Designing a nanobody against a bacterial HicB family protein

The surface this nanobody covers on its target, a bacterial HicB family protein, spans strands, the loops beside them and one face of a helix. The strands and loops mix acidic and hydrophobic side chains, while the helix presents small residues next to a tyrosine and a leucine.

Target sequence: MSYLKYKGYLGTIEPDLETGELFGKLAFIRDLITYEAETLKALEKAFQESVDGYLESCAELGKSPDQPFKGTFNVRISPELHRKAVLASSNSLNAFVSDAIQEKLMRLGA

Starting nanobody: QVQLVESGGGLVQAEGSLRLSCLVSGDYGRYGTTGWYRQAPGKQREFVARINFNGGTSYADSVRGRFTISKDNSKKTLYLQMGSLQPEDTAVYYCRLLSYDIYWGQGTQVTVSS

This is the structural model for those sequences.
Amino acid sequence: MSYLKYKGYLGTIEPDLETGELFGKLAFIRDLITYEAETLKALEKAFQESVDGYLESCAELGKSPDQPFKGTFNVRISPELHRKAVLASSNSLNAFVSDAIQEKLMRLGA
Amino acid sequence: QVQLVESGGGLVQAEGSLRLSCLVSGDYGRYGTTGWYRQAPGKQREFVARINFNGGTSYADSVRGRFTISKDNSKKTLYLQMGSLQPEDTAVYYCRLLSYDIYWGQGTQVTVSS
Repeated sequence: MSYLKYKGYLGTIEPDLETGELFGKLAFIRDLITYEAETLKALEKAFQESVDGYLESCAELGKSPDQPFKGTFNVRISPELHRKAVLASSNSLNAFVSDAIQEKLMRLGA
Repeated sequence: QVQLVESGGGLVQAEGSLRLSCLVSGDYGRYGTTGWYRQAPGKQREFVARINFNGGTSYADSVRGRFTISKDNSKKTLYLQMGSLQPEDTAVYYCRLLSYDIYWGQGTQVTVSS
């Protein structure tokens, strides 16, 4: 999946088959910000303007902008895996899980 | 539920003017994208004008300089001021909102006679 990137935000790229245009939204955040345009080049410009407008709106409202990928997330795993991960951690569960994710990503070619 | 209702269409002579309105109701968020599209018989729906949530606008080349898009957030209403109308502008005009989903209004007929 390819994303537009600007100021730490990611944006989706989606076709609108009814109009023949492109659209998208800021990805991996709770606030919903959309953009659309007729070409990929124009869509990138619309995306960047949407990020800038979102940040400006947040500042005017005194609101902290949502950020993607804060490094904190919740998962559910089996009690067995949970116990094994805790017991296998030598210095922290956070470090153990981070290393495991990195190892898995390396095996997938990421 | 999000609903869009267009109004203001009708019959007008060439070089005349019309103002279309689109009332948006329901919970659609702060940062959506709104616009106007049109469809003539036997043709694909085409882009006319767009306004983003912070007021930036864009126009199809065929209407630039003749049409003006605007919105009133307090009234939840999108407008299209159409000037210097030509027979080629004859179409059903649709209001569109891109937010949680893509939403369309029912359309309003604009007919420009020569």

All structures and binding effects here are computed estimates that only experiments could confirm. Residues are numbered sequentially along each chain, without an antibody numbering scheme. Substitutions are always in the binder, and each variant is compared with its parent, the best design up to that point.

1. The first variant combines R30K and Y31N in CDR1 with R96F and L98I in CDR3. Binder R30 touches target L61, while Y31 lies against target D31, L32, I33 and Y54 and hydrogen-bonds to T34 and S57. Binder R96 forms salt bridges with target D16 and E36, and L98 rests on target F23, T34 and E36. The predicted interface is far less stable, and the parent stays. No reliable pose emerges. Losing an aromatic ring and a positive charge together may explain this, but no substitution can be singled out.

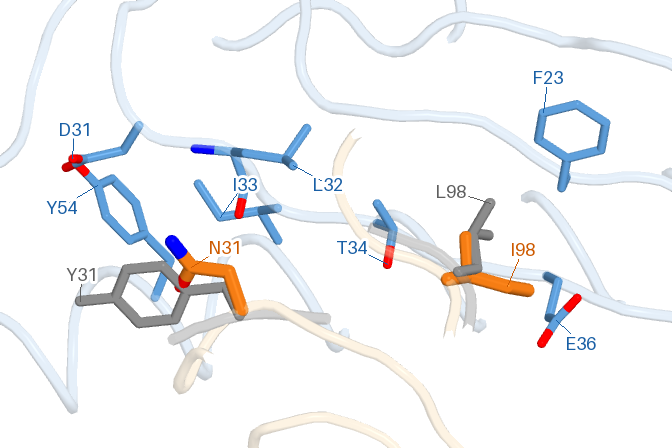
Y31N and L98I overlaid on the parent's pose near target F23, I33, T34 and Y54, with old side chains gray, new ones orange and target residues blue. Here and below, any dashes link polar atoms that lie close in one sampled model; the text counts only contacts that most of the models share.

2. G32N adds a side chain to a CDR1 glycine that only grazes target T34. The binder is predicted to bind tighter, and this variant becomes the parent. The asparagine also just grazes that threonine, while binder T33 loses a hydrogen bond to it and binder F47 loses contact with target E21. These contacts do not explain the gain.

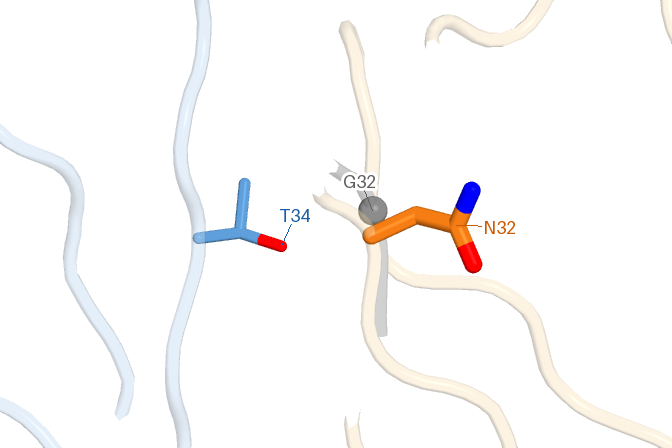
G32N beside target T34.

3. R30K and Y31I come with N52E and F53W in CDR2. Binder R30 meets target L61, Y31 meets target I33, T34, Y54 and S57, and N52 brushes target E49. Binder F53 sits against target I33, S50, G53 and Y54. In predicted binding, the parent has a large advantage and is kept. The variant has no dependable pose. A glutamate near target E49 could be repelled, and both aromatic contacts are altered, so several causes are possible.

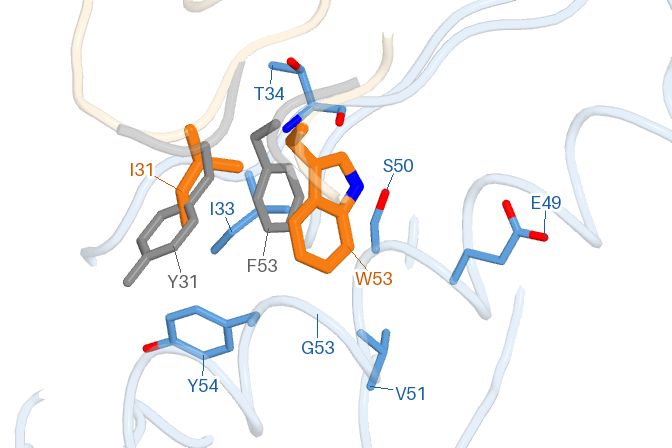
Y31I and F53W overlaid on the parent's pose near target I33, S50, G53 and Y54.

4. R30N and Y31A shorten the binder side chains that reach target L61 and the patch of target I33, Y54 and S57. The modelled interface is far less stable, so neither is kept. Binder N30 makes no lasting contact. A31 retains target I33 and the backbone hydrogen bond with target T34, but no longer reaches the helix. Binder T33 regains its bond to target T34 and binder N54 meets target G53, apparently too little to replace the long side chains.

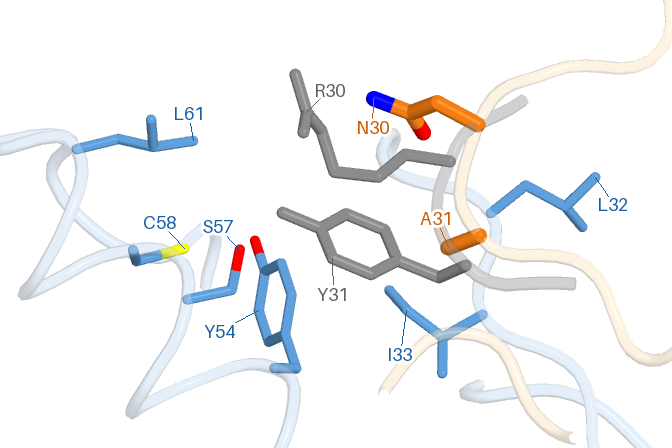
Y31A and R30N near target I33, Y54, S57 and L61.

5. S99D puts a negative charge in CDR3, where the serine skims target L32 and T34. The binder is expected to bind about as before, and the parent is unchanged. Aspartate skims the same residues, suggesting that this position contributes little.

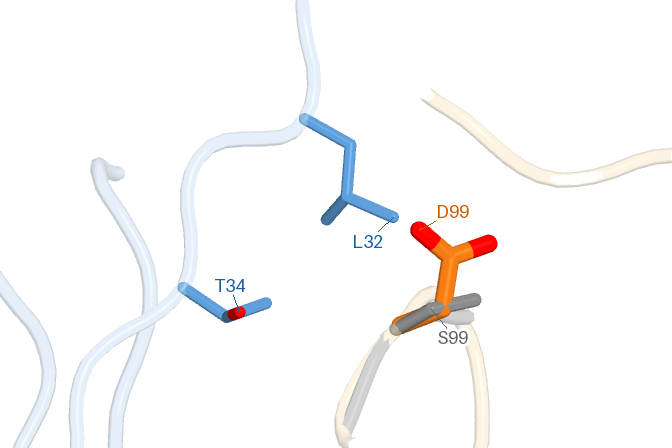
S99D near target L32 and T34.

6. Y31Q and Y100M replace two tyrosines, the first against target I33, Y54 and S57, the second against target L32. The prediction strongly favors the parent, which stays. Binder M100 still touches target L32, but Q31 holds no steady contact. Position 31 is the likelier cause, since a flexible polar chain is a poor substitute for a flat ring.

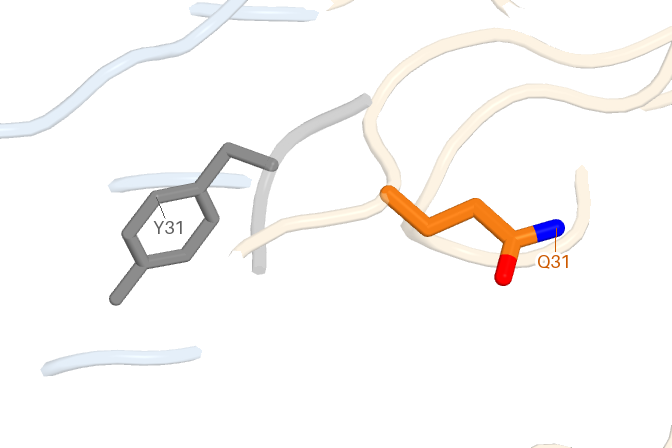
Y31Q, with the parent overlaid on the new pose and no target residue close enough to draw.

7. Y31L alone swaps the ring lying on target I33, Y54 and S57 for a branched hydrophobic side chain. The computed interface is less stable, and the leucine is dropped. It finds no lasting partner. Binder N32 now touches target I33 and bonds to the backbone of target L32 and T34, while binder F53 loses target S50 and Y54, and binder F47 loses target E38. Hydrophobicity alone seems insufficient at position 31.

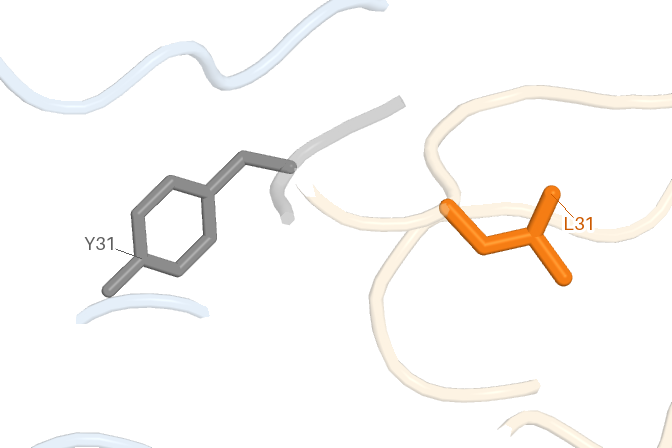
Y31L, with the parent overlaid on the new pose and no target residue near enough to show.

8. Y31W enlarges that same ring, and T33V removes the hydroxyl from a CDR1 threonine that touches target E36 and hydrogen-bonds with target T34. The binder is expected to bind tighter, and both substitutions pass to the new parent. W31 preserves the tyrosine's contacts, including the bonds to target T34 and S57, and extends to target D31 and K63. V33 keeps a backbone bond to target T34 and lies along target T34, Y35 and E36. Broader packing may help, though the credit cannot be divided.

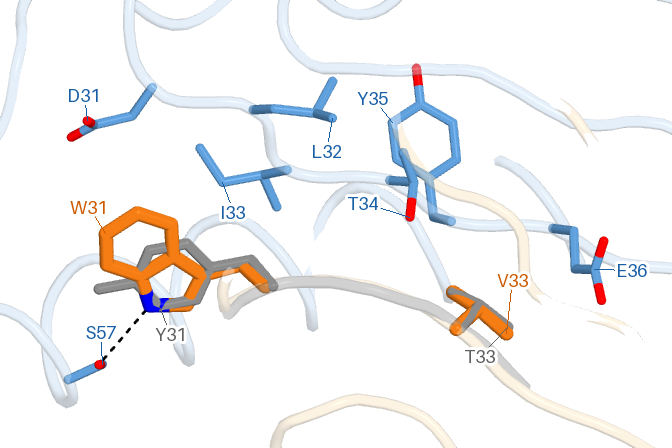
Y31W and T33V near target D31, I33, T34, Y35, E36 and S57.

9. R50V removes the CDR2 arginine that pairs with target E21 and E36. L98K puts a charge in place of the leucine on target F23, T34 and E36. Predicted binding is far better for the parent, which remains. The variant settles into no credible pose. Lost salt bridges, a lysine crowded against target F23, or both could be responsible.

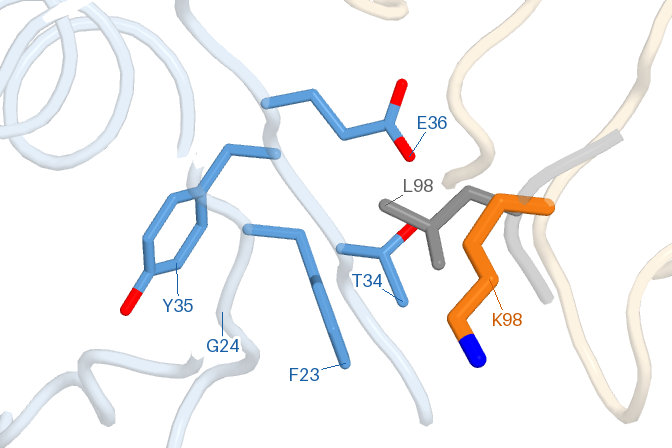
L98K near target F23, T34 and E36.

10. G29S changes a CDR1 glycine with no regular target contact. The modelled interface is about as stable as before, and the serine is not adopted. It touches target L32 and hydrogen-bonds to its backbone, while binder W31 loses its packing against target S57. The gain and loss may cancel.

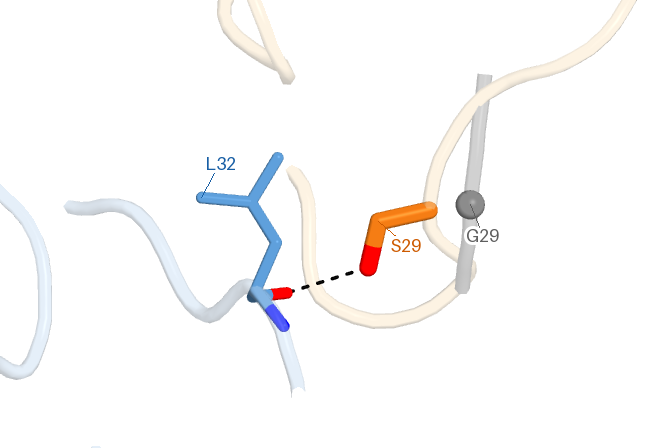
G29S beside target L32.

11. R30I, V33S, R50S and I102M come together. Binder R30 touches target L61, V33 follows target T34 to E36, R50 pairs with target E21 and E36, and I102 in CDR3 leans on target F23. The binder is predicted to bind far more loosely, so the parent stands. No trustworthy pose is found. Removal of R50 is shared with variant 9 and is a reasonable suspect, but it is never tested alone.

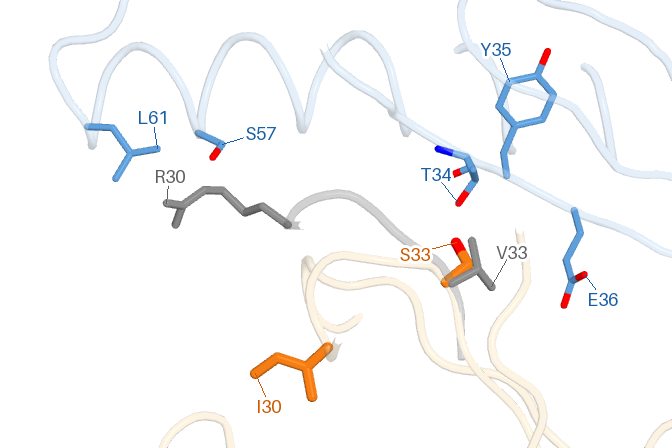
V33S and R30I overlaid on the parent's pose near target T34, Y35, E36 and L61.

12. R96P replaces the arginine bridging target D16 and E36, and Y100R replaces the tyrosine on target L32. The parent wins the predicted comparison by a wide margin and is retained. The variant lacks a convincing pose. Proline cannot form salt bridges and restricts the backbone, which might disturb the base of CDR3, although the two substitutions are not separated here.

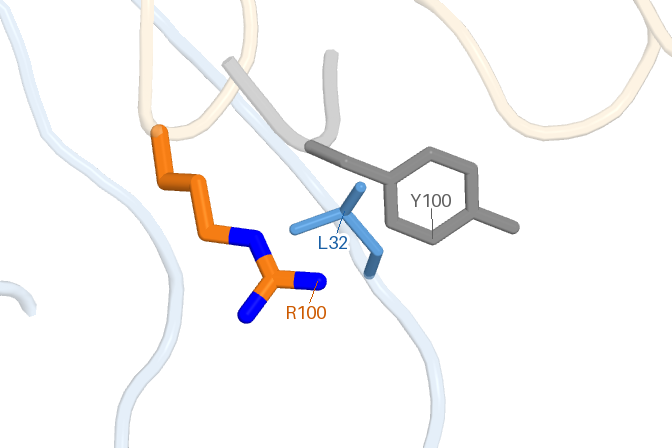
Y100R overlaid on the parent's pose beside target L32.

13. N54I and S58R in CDR2 join S99D and Y100R. Binder N54 brushes target E49 and G53, S58 has no steady partner, S99 skims target L32 and T34, and Y100 rests on target L32. The predicted interface is more stable, and all four enter the parent. I54 now lies firmly against target E49 and G53, and R58 forms a salt bridge with target E38. D99 and R100 make only glancing contacts, and binder V33 loses its hold on target T34. The CDR2 contacts are the likeliest source of the gain, though neither is isolated. Tolerance of Y100R here also points to R96P as the problem in variant 12.

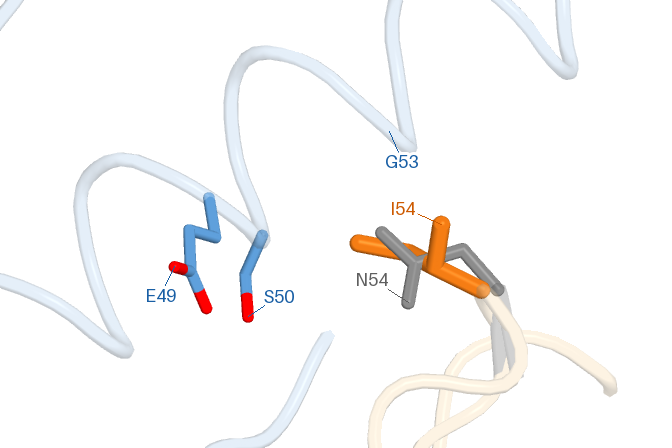
N54I near target E49, S50 and G53.

14. W31Y restores tyrosine where tryptophan spans target D31, I33, Y54, S57 and K63. The binder is predicted to bind much as before, and the parent keeps W31. Tyrosine retains the central packing and the bonds to target T34 and S57 but gives up target D31 and K63, and binder R30 leaves target L61. These outer contacts appear dispensable here, so tryptophan's extra reach may not explain the gain in variant 8.

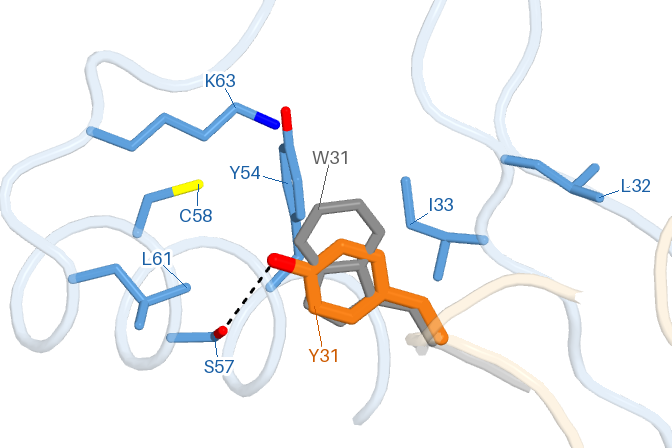
W31Y near target I33, Y54, S57, L61 and K63.

15. F53R puts a charged chain in place of the ring on target I33, S50, G53 and Y54. The parent has a large predicted advantage and stays. Arginine hydrogen-bonds to target S57 but loses the ring's packing. Binder W31 also loses its bonds to target T34 and S57 and its contact with target K63, while binder R100 settles against target L32. Glycine has no side chain, so target G53 probably leaves a flat spot that suits a nonpolar ring, which may in turn steady CDR1.

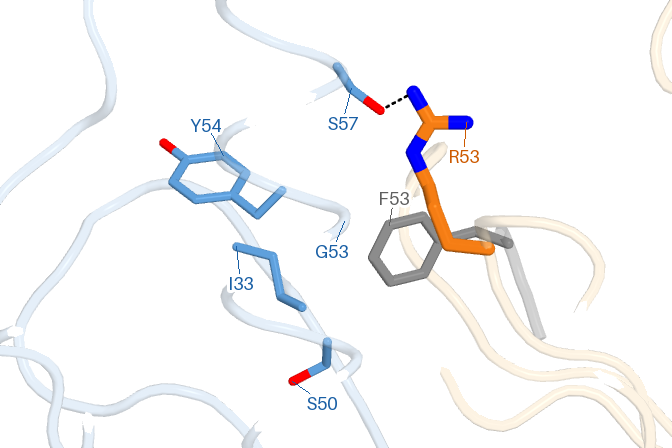
F53R near target I33, S50, G53, Y54 and S57.

16. F53H puts a smaller, polar ring at that same spot, and R96Y replaces the arginine paired with target D16 and E36. The predicted interface is far less stable, and both are discarded. No reliable pose results. Either could be responsible, as hydrophobic packing and charge pairing are altered at once.

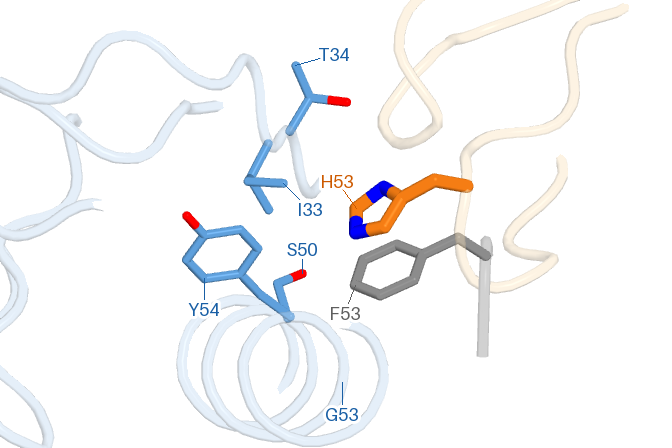
F53H near target I33, S50, G53 and Y54.

The best design overall is variant 13, which carries Y31W, G32N, T33V, N54I, S58R, S99D and Y100R. It has a confidently modelled interface and is predicted to bind far better than the starting nanobody.

Final nanobody: QVQLVESGGGLVQAEGSLRLSCLVSGDYGRWNVTGWYRQAPGKQREFVARINFIGGTRYADSVRGRFTISKDNSKKTLYLQMGSLQPEDTAVYYCRLLDRDIYWGQGTQVTVSS

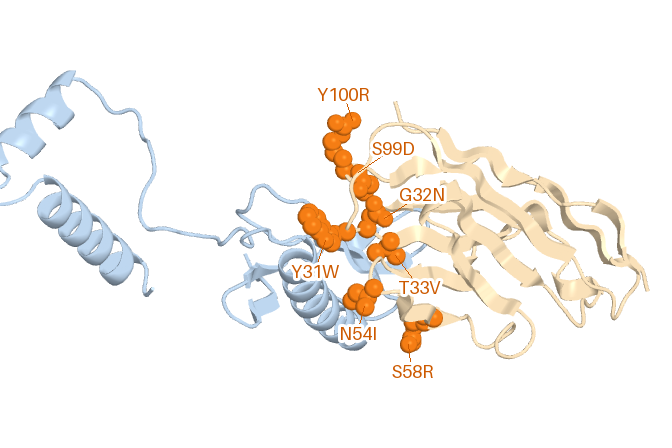
The final complex, with the target pale blue, the binder pale orange and side chains that differ from the start as orange spheres.

The predictions favor aromatic residues where the target's helix meets its I33. Binder position 31 takes tyrosine or tryptophan, pairing its backbone with target T34 and hydrogen-bonding to target S57. Position 53 does best with phenylalanine among the residues tried. These preferences have the firmest support, because single substitutions test them.

The acidic part of the target appears to want arginines: binder R50 for target E21, E36 and E38, R96 for D16 and E36, R58 for E38, and framework R45 for E18. Hydrophobic contacts complete the modelled interface, with binder L98 and I102 on target F23, V33 along target Y35 and E36, and I54 against the helix. Framework Y37, F47 and W104 cover target T19, E21 and E38. Binder positions 29, 99 and 100 seem more permissive.

The predictions argue against a nonaromatic residue at binder position 31 and against arginine at 53. They also discourage removing R50 or R96, although those losses are only seen alongside other substitutions.